Engineer: The starting design is a nanobody against a thioesterase domain-containing protein from Synergistales.

Target sequence: MRDEDLAQRLSVSVSTIRLDRALLGVPELRERMRKAVEQARSRLRSLKHEEVMGELLALEPNAWAISVMVPTKEMAFRHTDMVADHHIYSQASSLAVAVVEADLVVTGAARVRFRAPVRIGDKLIARAKVGTHKRNSYIVSVRSKVDEREVFVGKFIVVVLDGEKSA

Starting nanobody: QVQLQESGGGVVGPGGSLRLACAFSGRTNSINSVAWFRQTPGEERDFVAAITKSGDLTSYGDFVEGRFTITRDNAKNTVNLQMNFLKPEDTADYYCAALVRSGRRRASYYWGQGTQVTVSS

Backbone model:
Amino acid sequence: MRDEDLAQRLSVSVSTIRLDRALLGVPELRERMRKAVEQARSRLRSLKHEEVMGELLALEPNAWAISVMVPTKEMAFRHTDMVADHHIYSQASSLAVAVVEADLVVTGAARVRFRAPVRIGDKLIARAKVGTHKRNSYIVSVRSKVDEREVFVGKFIVVVLDGEKSA
Amino acid sequence: QVQLQESGGGVVGPGGSLRLACAFSGRTNSINSVAWFRQTPGEERDFVAAITKSGDLTSYGDFVEGRFTITRDNAKNTVNLQMNFLKPEDTADYYCAALVRSGRRRASYYWGQGTQVTVSS
């Protein structure tokens, strides 16, 4: 059954079906994803995880978090003041990881939408909310704004490795 | 290892002002951002305001609507919340919380005991 057919029968988006089948909704796909994550884990233990991009303003573990970033010239496309999308993604992704209370995590999948441009000097606020989770996988939604304008929306599947407790 | 003490709560009429203070002690150089939350009995805790370690950047809960200002004085180890144009809906226990990072991905709050704000008609 194709993802489009399943999405129609369940009245959900194709992106949601693919995320569920990859990590949460289809056991065979979940197990293959888990095995791939385990193989990468040995390399991750030899590398430092990046901290929250920007500054973490507020946090309720496993519930929600807020970070702020003011993009600099180095984050913009050359000869413009328009911030490159991967920095906006990085703030959101790092926040989604940070809100999950665990020692070692990876982003298994993400669905993102860039809704408006971000400029050098903008006060970019990212807000993460934890939604559904199963065992070691969390769905985290992140919405980012400049003033009242929503510039980014993302849903992230964050996978806890080893099930290690938080400190 | 980090202790927080709120002060400045009290009773005020609608439209009035209060200034809350949060003093932190102990390992104060480990404190990152500081936030204010509020809670009424039987309800979930509401995010009020947060300020970065440097004091340069702030964020406010939507219900604040420009009425509150958070400031930080690192030399005095204090964070203040100036609350203006208070409404009966602002009645709550107000808590400050210090975010302390304890590793690359770990952060935890140290909480104060709270200070009551009552806005009565």
């Amino acid at each position: 059954m194709r993802d489009e057919d399943l999405a129609q029968r369940l009245s959900v988006s194709v992106s949601t079906i693919r995320l569920d089948r990859a990590l949460l909704g289809v056991p065979e796909l979940r197990e293959r994803m888990r095995k791939a994550v385990e193989q990468a884990r040995s390399r991750l233990r030899s590398l430092k995880h990046e901290e929250v991009m920007g500054e973490l303003l507020a946090l309720e573990p496993n519930a929600w978090a807020i970070s702020v970033m003011v993009p600099t010239k180095e984050m913009a496309f050359r000869h413009t003041d328009m911030v490159a999308d991967h920095h906006i993604y990085s703030q959101a992704s790092s926040l989604a990881v940070a809100v999950v209370e665990a020692d070692l995590v990876v982003t298994g999948a993400a669905r993102v939408r860039f809704r408006a441009p971000v400029r050098i000097g903008d006060k970019l606020i990212a807000r993460a909310k934890v939604g559904t989770h199963k065992r070691n996988s969390y769905i985290v939604s992140v919405r980012s704004k400049v003033d009242e304008r929503e510039v980014f929306v993302g849903k992230f599947i964050v996978v806890v490795l080893d099930g290690e407790k938080s400190a | 290892q980090v202790q927080l003490q709120e002060s400045g709560g009290g009773v005020v009429g609608p439209g009035g002002s209060l200034r809350l203070a949060c003093a932190f002690s102990g390992r104060t150089n480990s404190i990152n951002s500081v936030a204010w939350f509020r809670q009424t009995p039987g309800e979930e805790r509401d995010f009020v305001a947060a300020i970065t370690k440097s004091g340069d950047l702030t964020s406010y809960g939507d219900f604040v609507e420009g009425r509150f200002t958070i400031t930080r004085d690192n030399a005095k180890n204090t964070v203040n919340l100036q609350m203006n144009f208070l409404k009966p809906e602002d009645t709550a226990d107000y808590y400050c919380a210090a975010l302390v990072r304890s590793g690359r991905r770990r952060a935890s709050y140290y909480w104060g005991q709270g200070t009551q704000v009552t806005v009565s008609s």

How does it sit?

Analyst: All structures and binding effects here are computed, not measured, and numbering runs sequentially along each chain rather than by an antibody scheme. The nanobody covers the target's strand from Glu55 to Leu59, with CDR1 and CDR3 hydrogen bonding to its backbone. Framework Phe37 and Phe47 rest on target Trp64, while CDR2 reaches target Val68, Val70, Lys123 and Arg127.

Engineer: What does Arg104Lys do in CDR3, where the arginine only grazes target Lys48 and His49?

Analyst: Computed binding stays about level. Lysine brushes the same residues, plus target Glu50 and Glu51. Exchanging positive side chains at such a loose contact probably matters little, and arginine stays.

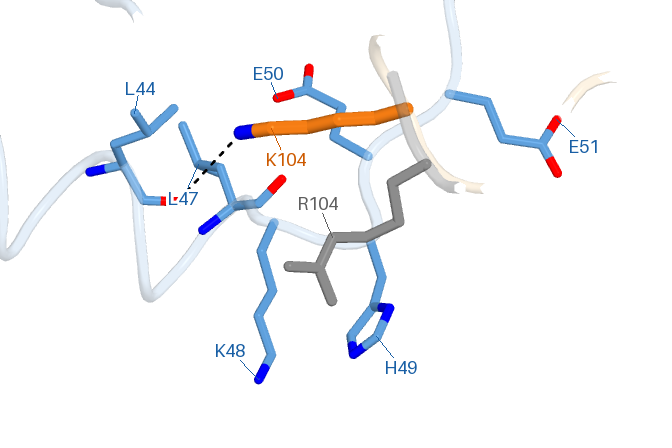
Arg104Lys near target Lys48, His49, Glu50 and Glu51, with the old side chain gray, the new one orange and target residues blue. Dashes in these pictures mark polar contacts in a single prediction; some don't hold up in repeat predictions, and the text doesn't count them.

Engineer: And Ile51Lys/Leu99Ile/Arg106Leu? Binder Ile51 skims target Leu57, Leu99 packs against target Leu56 and Leu59, and Arg106 forms a salt bridge with target Asp103.

Analyst: The modelled interface deteriorates sharply, and no reliable pose emerges. Leucine cannot make that salt bridge, and lysine may disturb a normally inward-facing position, but no single mutation can be blamed.

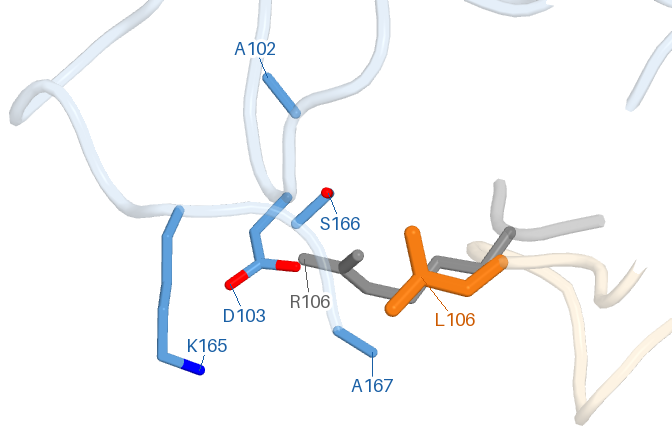
Arg106Leu laid onto the earlier pose, near target Ala102 and Asp103.

Engineer: What about Thr52Glu/Leu57Tyr/Arg101Ser? Binder Thr52 lies against target Glu55, binder Leu57 against target Val68 and Val70, and Arg101 lightly meets target Glu51, Val52 and Leu56.

Analyst: Computed binding goes far down, leaving the placement uncertain. The new glutamate might repel target Glu55, or tyrosine might crowd the valines. This mutant cannot separate the causes.

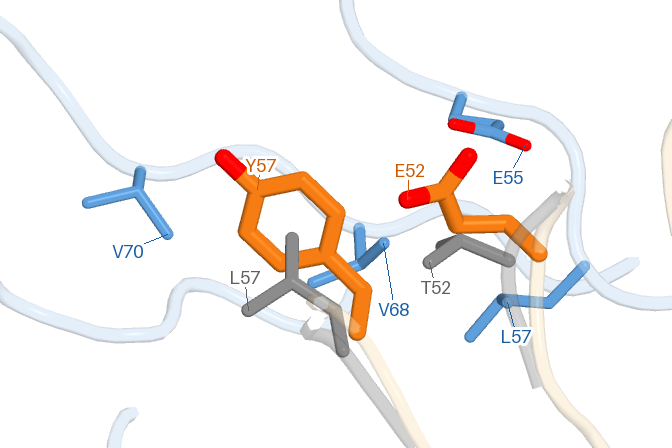
Leu57Tyr and Thr52Glu overlaid on the earlier pose, with target Glu55, Leu57, Val68 and Val70.

Engineer: Take Ser33Asp alone. This CDR1 serine hydrogen bonds to the backbone of target Leu56 and Leu57 and nestles against the latter.

Analyst: The modelled interface deteriorates severely, with no dependable pose. Serine's hydroxyl can donate a hydrogen bond, which charged aspartate cannot. The charge also lands near target Glu55, so the site probably prefers something small and neutral.

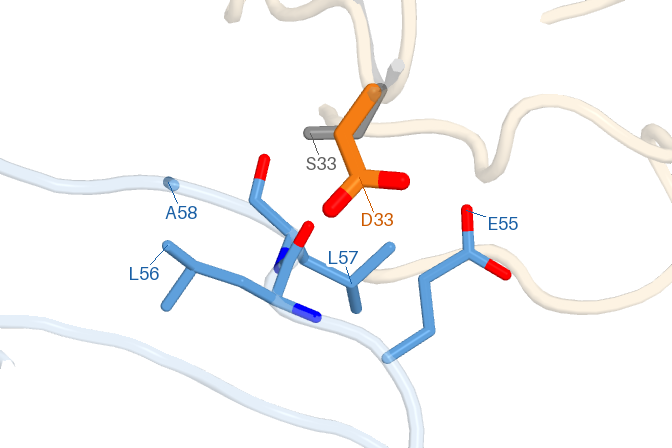
Ser33Asp placed on the earlier pose, beside target Glu55 through Ala58.

Engineer: How does Arg104Ile fare, replacing that light contact with target Lys48 and His49?

Analyst: Computed binding is essentially unchanged. Isoleucine packs against target Arg45 and Lys48, and binder Arg105 gains contact with target Asp103. These additions apparently count for little, so the starting design stays.

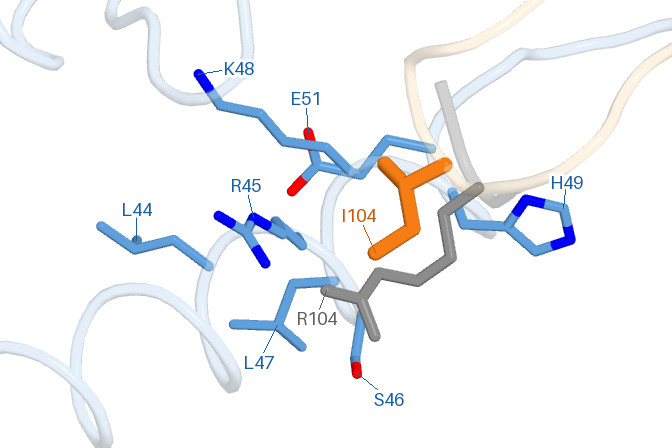
Arg104Ile near target Arg45, Lys48 and His49.

Engineer: Then Leu99Gly, at the CDR3 leucine resting on target Leu56 and Leu59?

Analyst: Computed binding goes down, and the pose becomes uncertain. Glycine has no side chain to cover those leucines and may also loosen the loop.

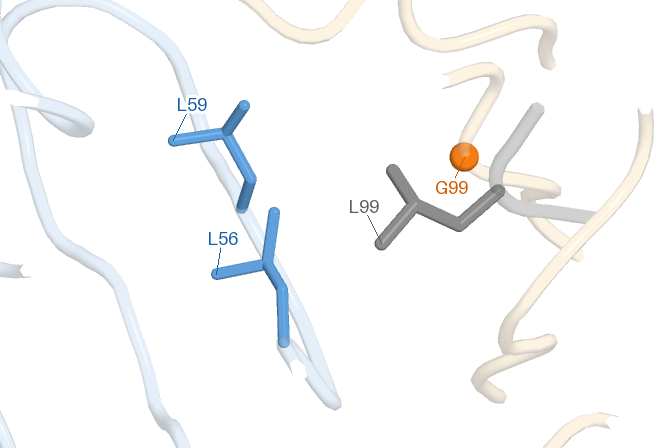
Leu99Gly beside target Leu56 and Leu59.

Engineer: What happens with Ser59Tyr in CDR2? The serine hydrogen bonds to target Arg127.

Analyst: The modelled interface improves greatly, making this the best design so far. Tyrosine keeps a hydrogen bond to Arg127 and lays its ring against target Leu57, Ile66 and Ile125. Binder Tyr60 loses its backbone bond to Arg127, but covering that hydrophobic patch seems to more than compensate.

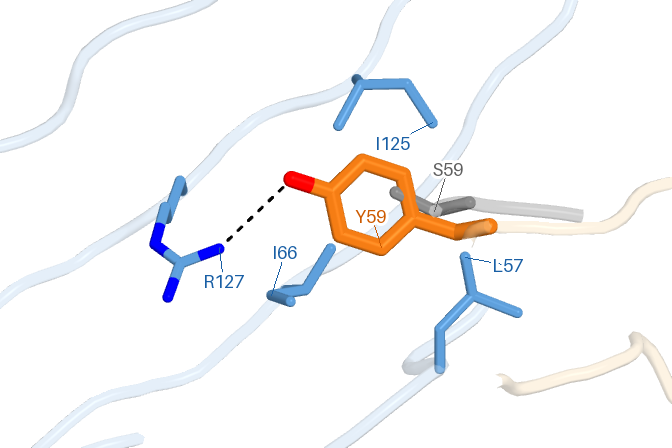
Ser59Tyr with target Leu57, Ile66, Ile125 and Arg127.

Engineer: With Tyr59 carried forward, what of Arg104Tyr? The arginine now just brushes target Glu51.

Analyst: There is no real change in computed binding. Tyrosine only grazes target His49 and Asp103, and binder Arg105 loses contact with target Glu51. The ring seems to find little to cover and is not kept.

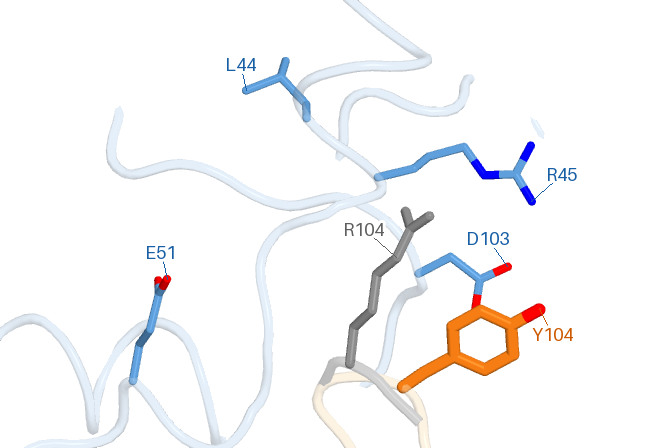
Arg104Tyr near target Arg45, Glu51 and Asp103.

Engineer: And Tyr59Leu, where the tyrosine covers target Leu57, Ile66 and Ile125 and bonds to Arg127?

Analyst: Down goes computed binding, by a wide margin, without a trustworthy pose. Leucine is hydrophobic but lacks both the flat ring and the hydroxyl, so hydrophobicity alone appears insufficient.

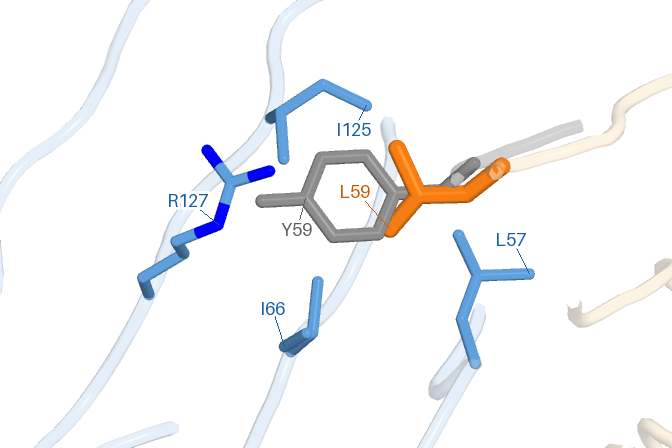
Tyr59Leu among target Leu57, Ile66, Ile125 and Arg127.

Engineer: Does Arg104Ile matter in the Tyr59 design, where the arginine skims target Glu51?

Analyst: The modelled interface holds roughly steady. Isoleucine makes only faint contact with target Lys48 and His49, which fits a tolerant position at the rim. Arginine remains.

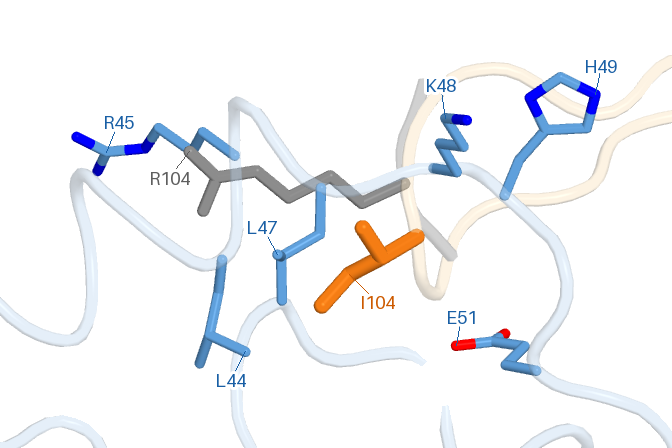
Arg104Ile near target Lys48, His49 and Glu51.

Engineer: How about Arg101Tyr? In the best design so far, this CDR3 arginine forms a salt bridge with target Glu50.

Analyst: Computed binding goes up, and the mutation is carried forward. Tyrosine packs against target Leu56, while the salt bridge and binder Arg105's contact with target Glu51 disappear. Shielding a leucine from water may be worth more than an exposed charge pair.

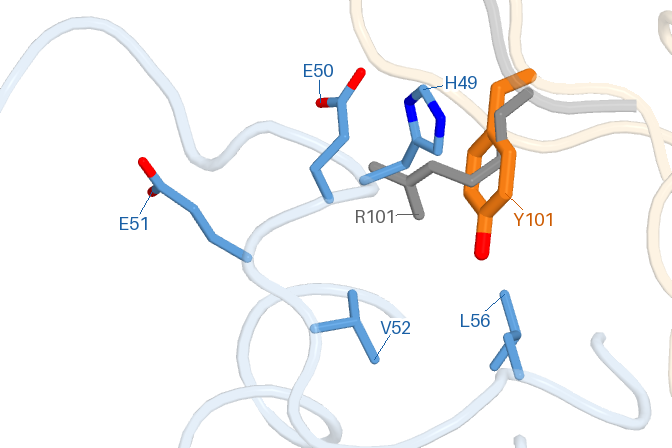
Arg101Tyr with target His49, Glu50 and Leu56.

Engineer: Consider Leu57Trp/Arg104His/Tyr109Ser. Binder Leu57 sits on target Val68 and Val70, Arg104 now pairs with target Asp103, and Tyr109 packs against target Leu59 and bonds to its backbone.

Analyst: The modelled interface deteriorates, and the pose shifts. Tryptophan finds no stable contact, histidine bonds to the backbone of target Asp103, and serine touches target Ala58 while still bonding to Leu59's backbone. Despite some new contacts elsewhere, binder Phe47 leaves target Ala58 and Trp64. Tryptophan may be too bulky for the valine patch, though the other mutations could contribute.

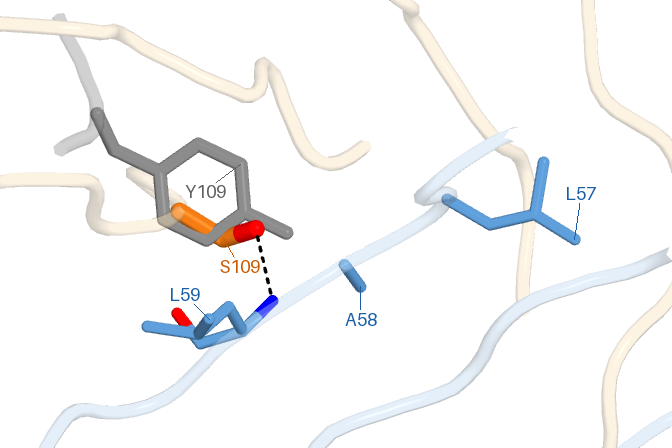
Tyr109Ser beside target Leu57, Ala58 and Leu59.

Engineer: What comes of Thr58Ser/Arg106Ile/Ala107Pro? Binder Thr58 bonds through its backbone to target Lys123. Arg106 now only skirts target Glu101 and Ala102, and Ala107 grazes target Leu56 and Leu59.

Analyst: The modelled interface improves, so this becomes the best design so far. Ser58 keeps the backbone bond, Ile106 packs against target Pro61, Ala98 and Glu101, and Pro107 against target Leu56 and Leu59. Binder Ser33 trades its bond to target Leu57 for one to Glu55, and binder Leu99 lets go of target Leu59. Closer CDR3 packing, perhaps stiffened by proline, is a plausible cause, but the credit belongs to the set.

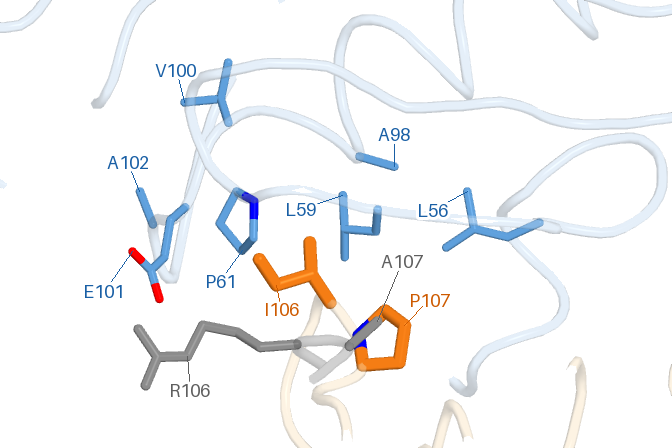
Arg106Ile and Ala107Pro with target Leu56, Leu59, Pro61, Ala98 and Glu101.

Engineer: From there, Ile51Met/Thr52Leu/Ile106Thr? Binder Ile51 brushes target Leu57, Thr52 rests on target Glu55, and Ile106 has the contacts you just described.

Analyst: Computed binding goes down. Met51 stays marginal, Leu52 adds contact with target Leu57, and Thr106 no longer packs against target Ala98. Binder Ser33 and Lys53 lose their hydrogen bonds to target Glu55, and the bonds along that strand rearrange. Either this disturbance or the reduced CDR3 packing could be responsible.

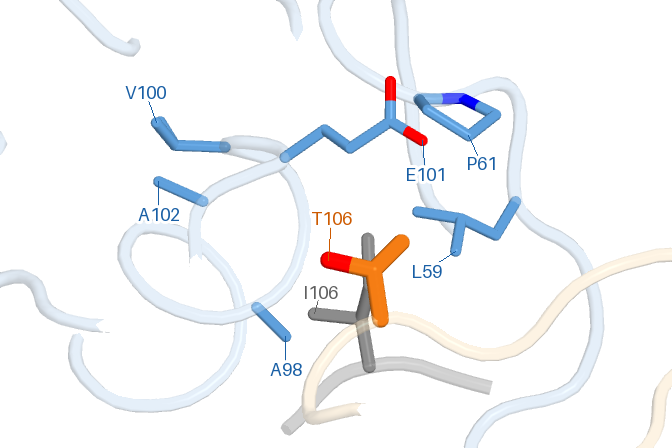
Ile106Thr near target Pro61, Ala98 and Glu101.

Engineer: And Tyr59Leu in the best design so far, where tyrosine lies on target Ile66 and Ile125 and bonds to Arg127?

Analyst: The modelled interface deteriorates, though less drastically than with this mutation earlier. Leucine packs against target Leu57, Ile66 and Ile125 but makes no bond to Arg127, and binder Phe47 loses target Trp64 and Ile66. Serine offered the bond and leucine the packing, so tyrosine probably does best by supplying both.

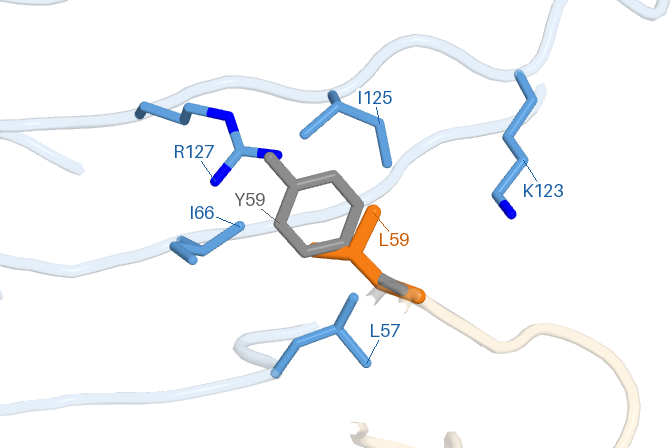
Tyr59Leu with target Leu57, Ile66, Ile125 and Arg127.

Engineer: Which design comes out best overall?

Analyst: The one carrying Thr58Ser/Ser59Tyr/Arg101Tyr/Arg106Ile/Ala107Pro. Its computed binding is far above the start, and its interface is confidently predicted.

Final nanobody: QVQLQESGGGVVGPGGSLRLACAFSGRTNSINSVAWFRQTPGEERDFVAAITKSGDLSYYGDFVEGRFTITRDNAKNTVNLQMNFLKPEDTADYYCAALVYSGRRIPSYYWGQGTQVTVSS

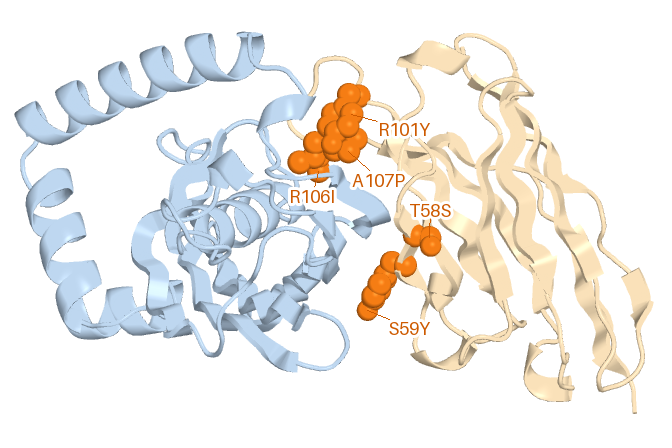
The final complex, with the target pale blue, the binder pale orange and side chains that differ from the start as orange spheres.

Engineer: So what does this target want from a binder?

Analyst: The predictions favor hydrophobic cover edged with hydrogen bonds. The clearest preference is tyrosine at binder position 59, spanning target Ile66, Ile125 and Arg127. Small, neutral Ser33 suits the Glu55 to Leu57 strand, and framework Phe37 and Phe47 cover target Trp64.

In CDR3, they favor Leu99 on target Leu56 and tyrosine at 101, which ends up against target His49. Ile106 and Pro107 fit the surface around target Leu56, Leu59, Pro61 and Ala98, although they are supported only together with Ser58. Binder position 104 tolerates varied side chains with little gain.

The changes to avoid are aspartate at binder position 33, glycine at 99 and leucine at 59. Larger side chains at binder positions 52 and 57 also look risky, though that evidence comes only from combined mutations.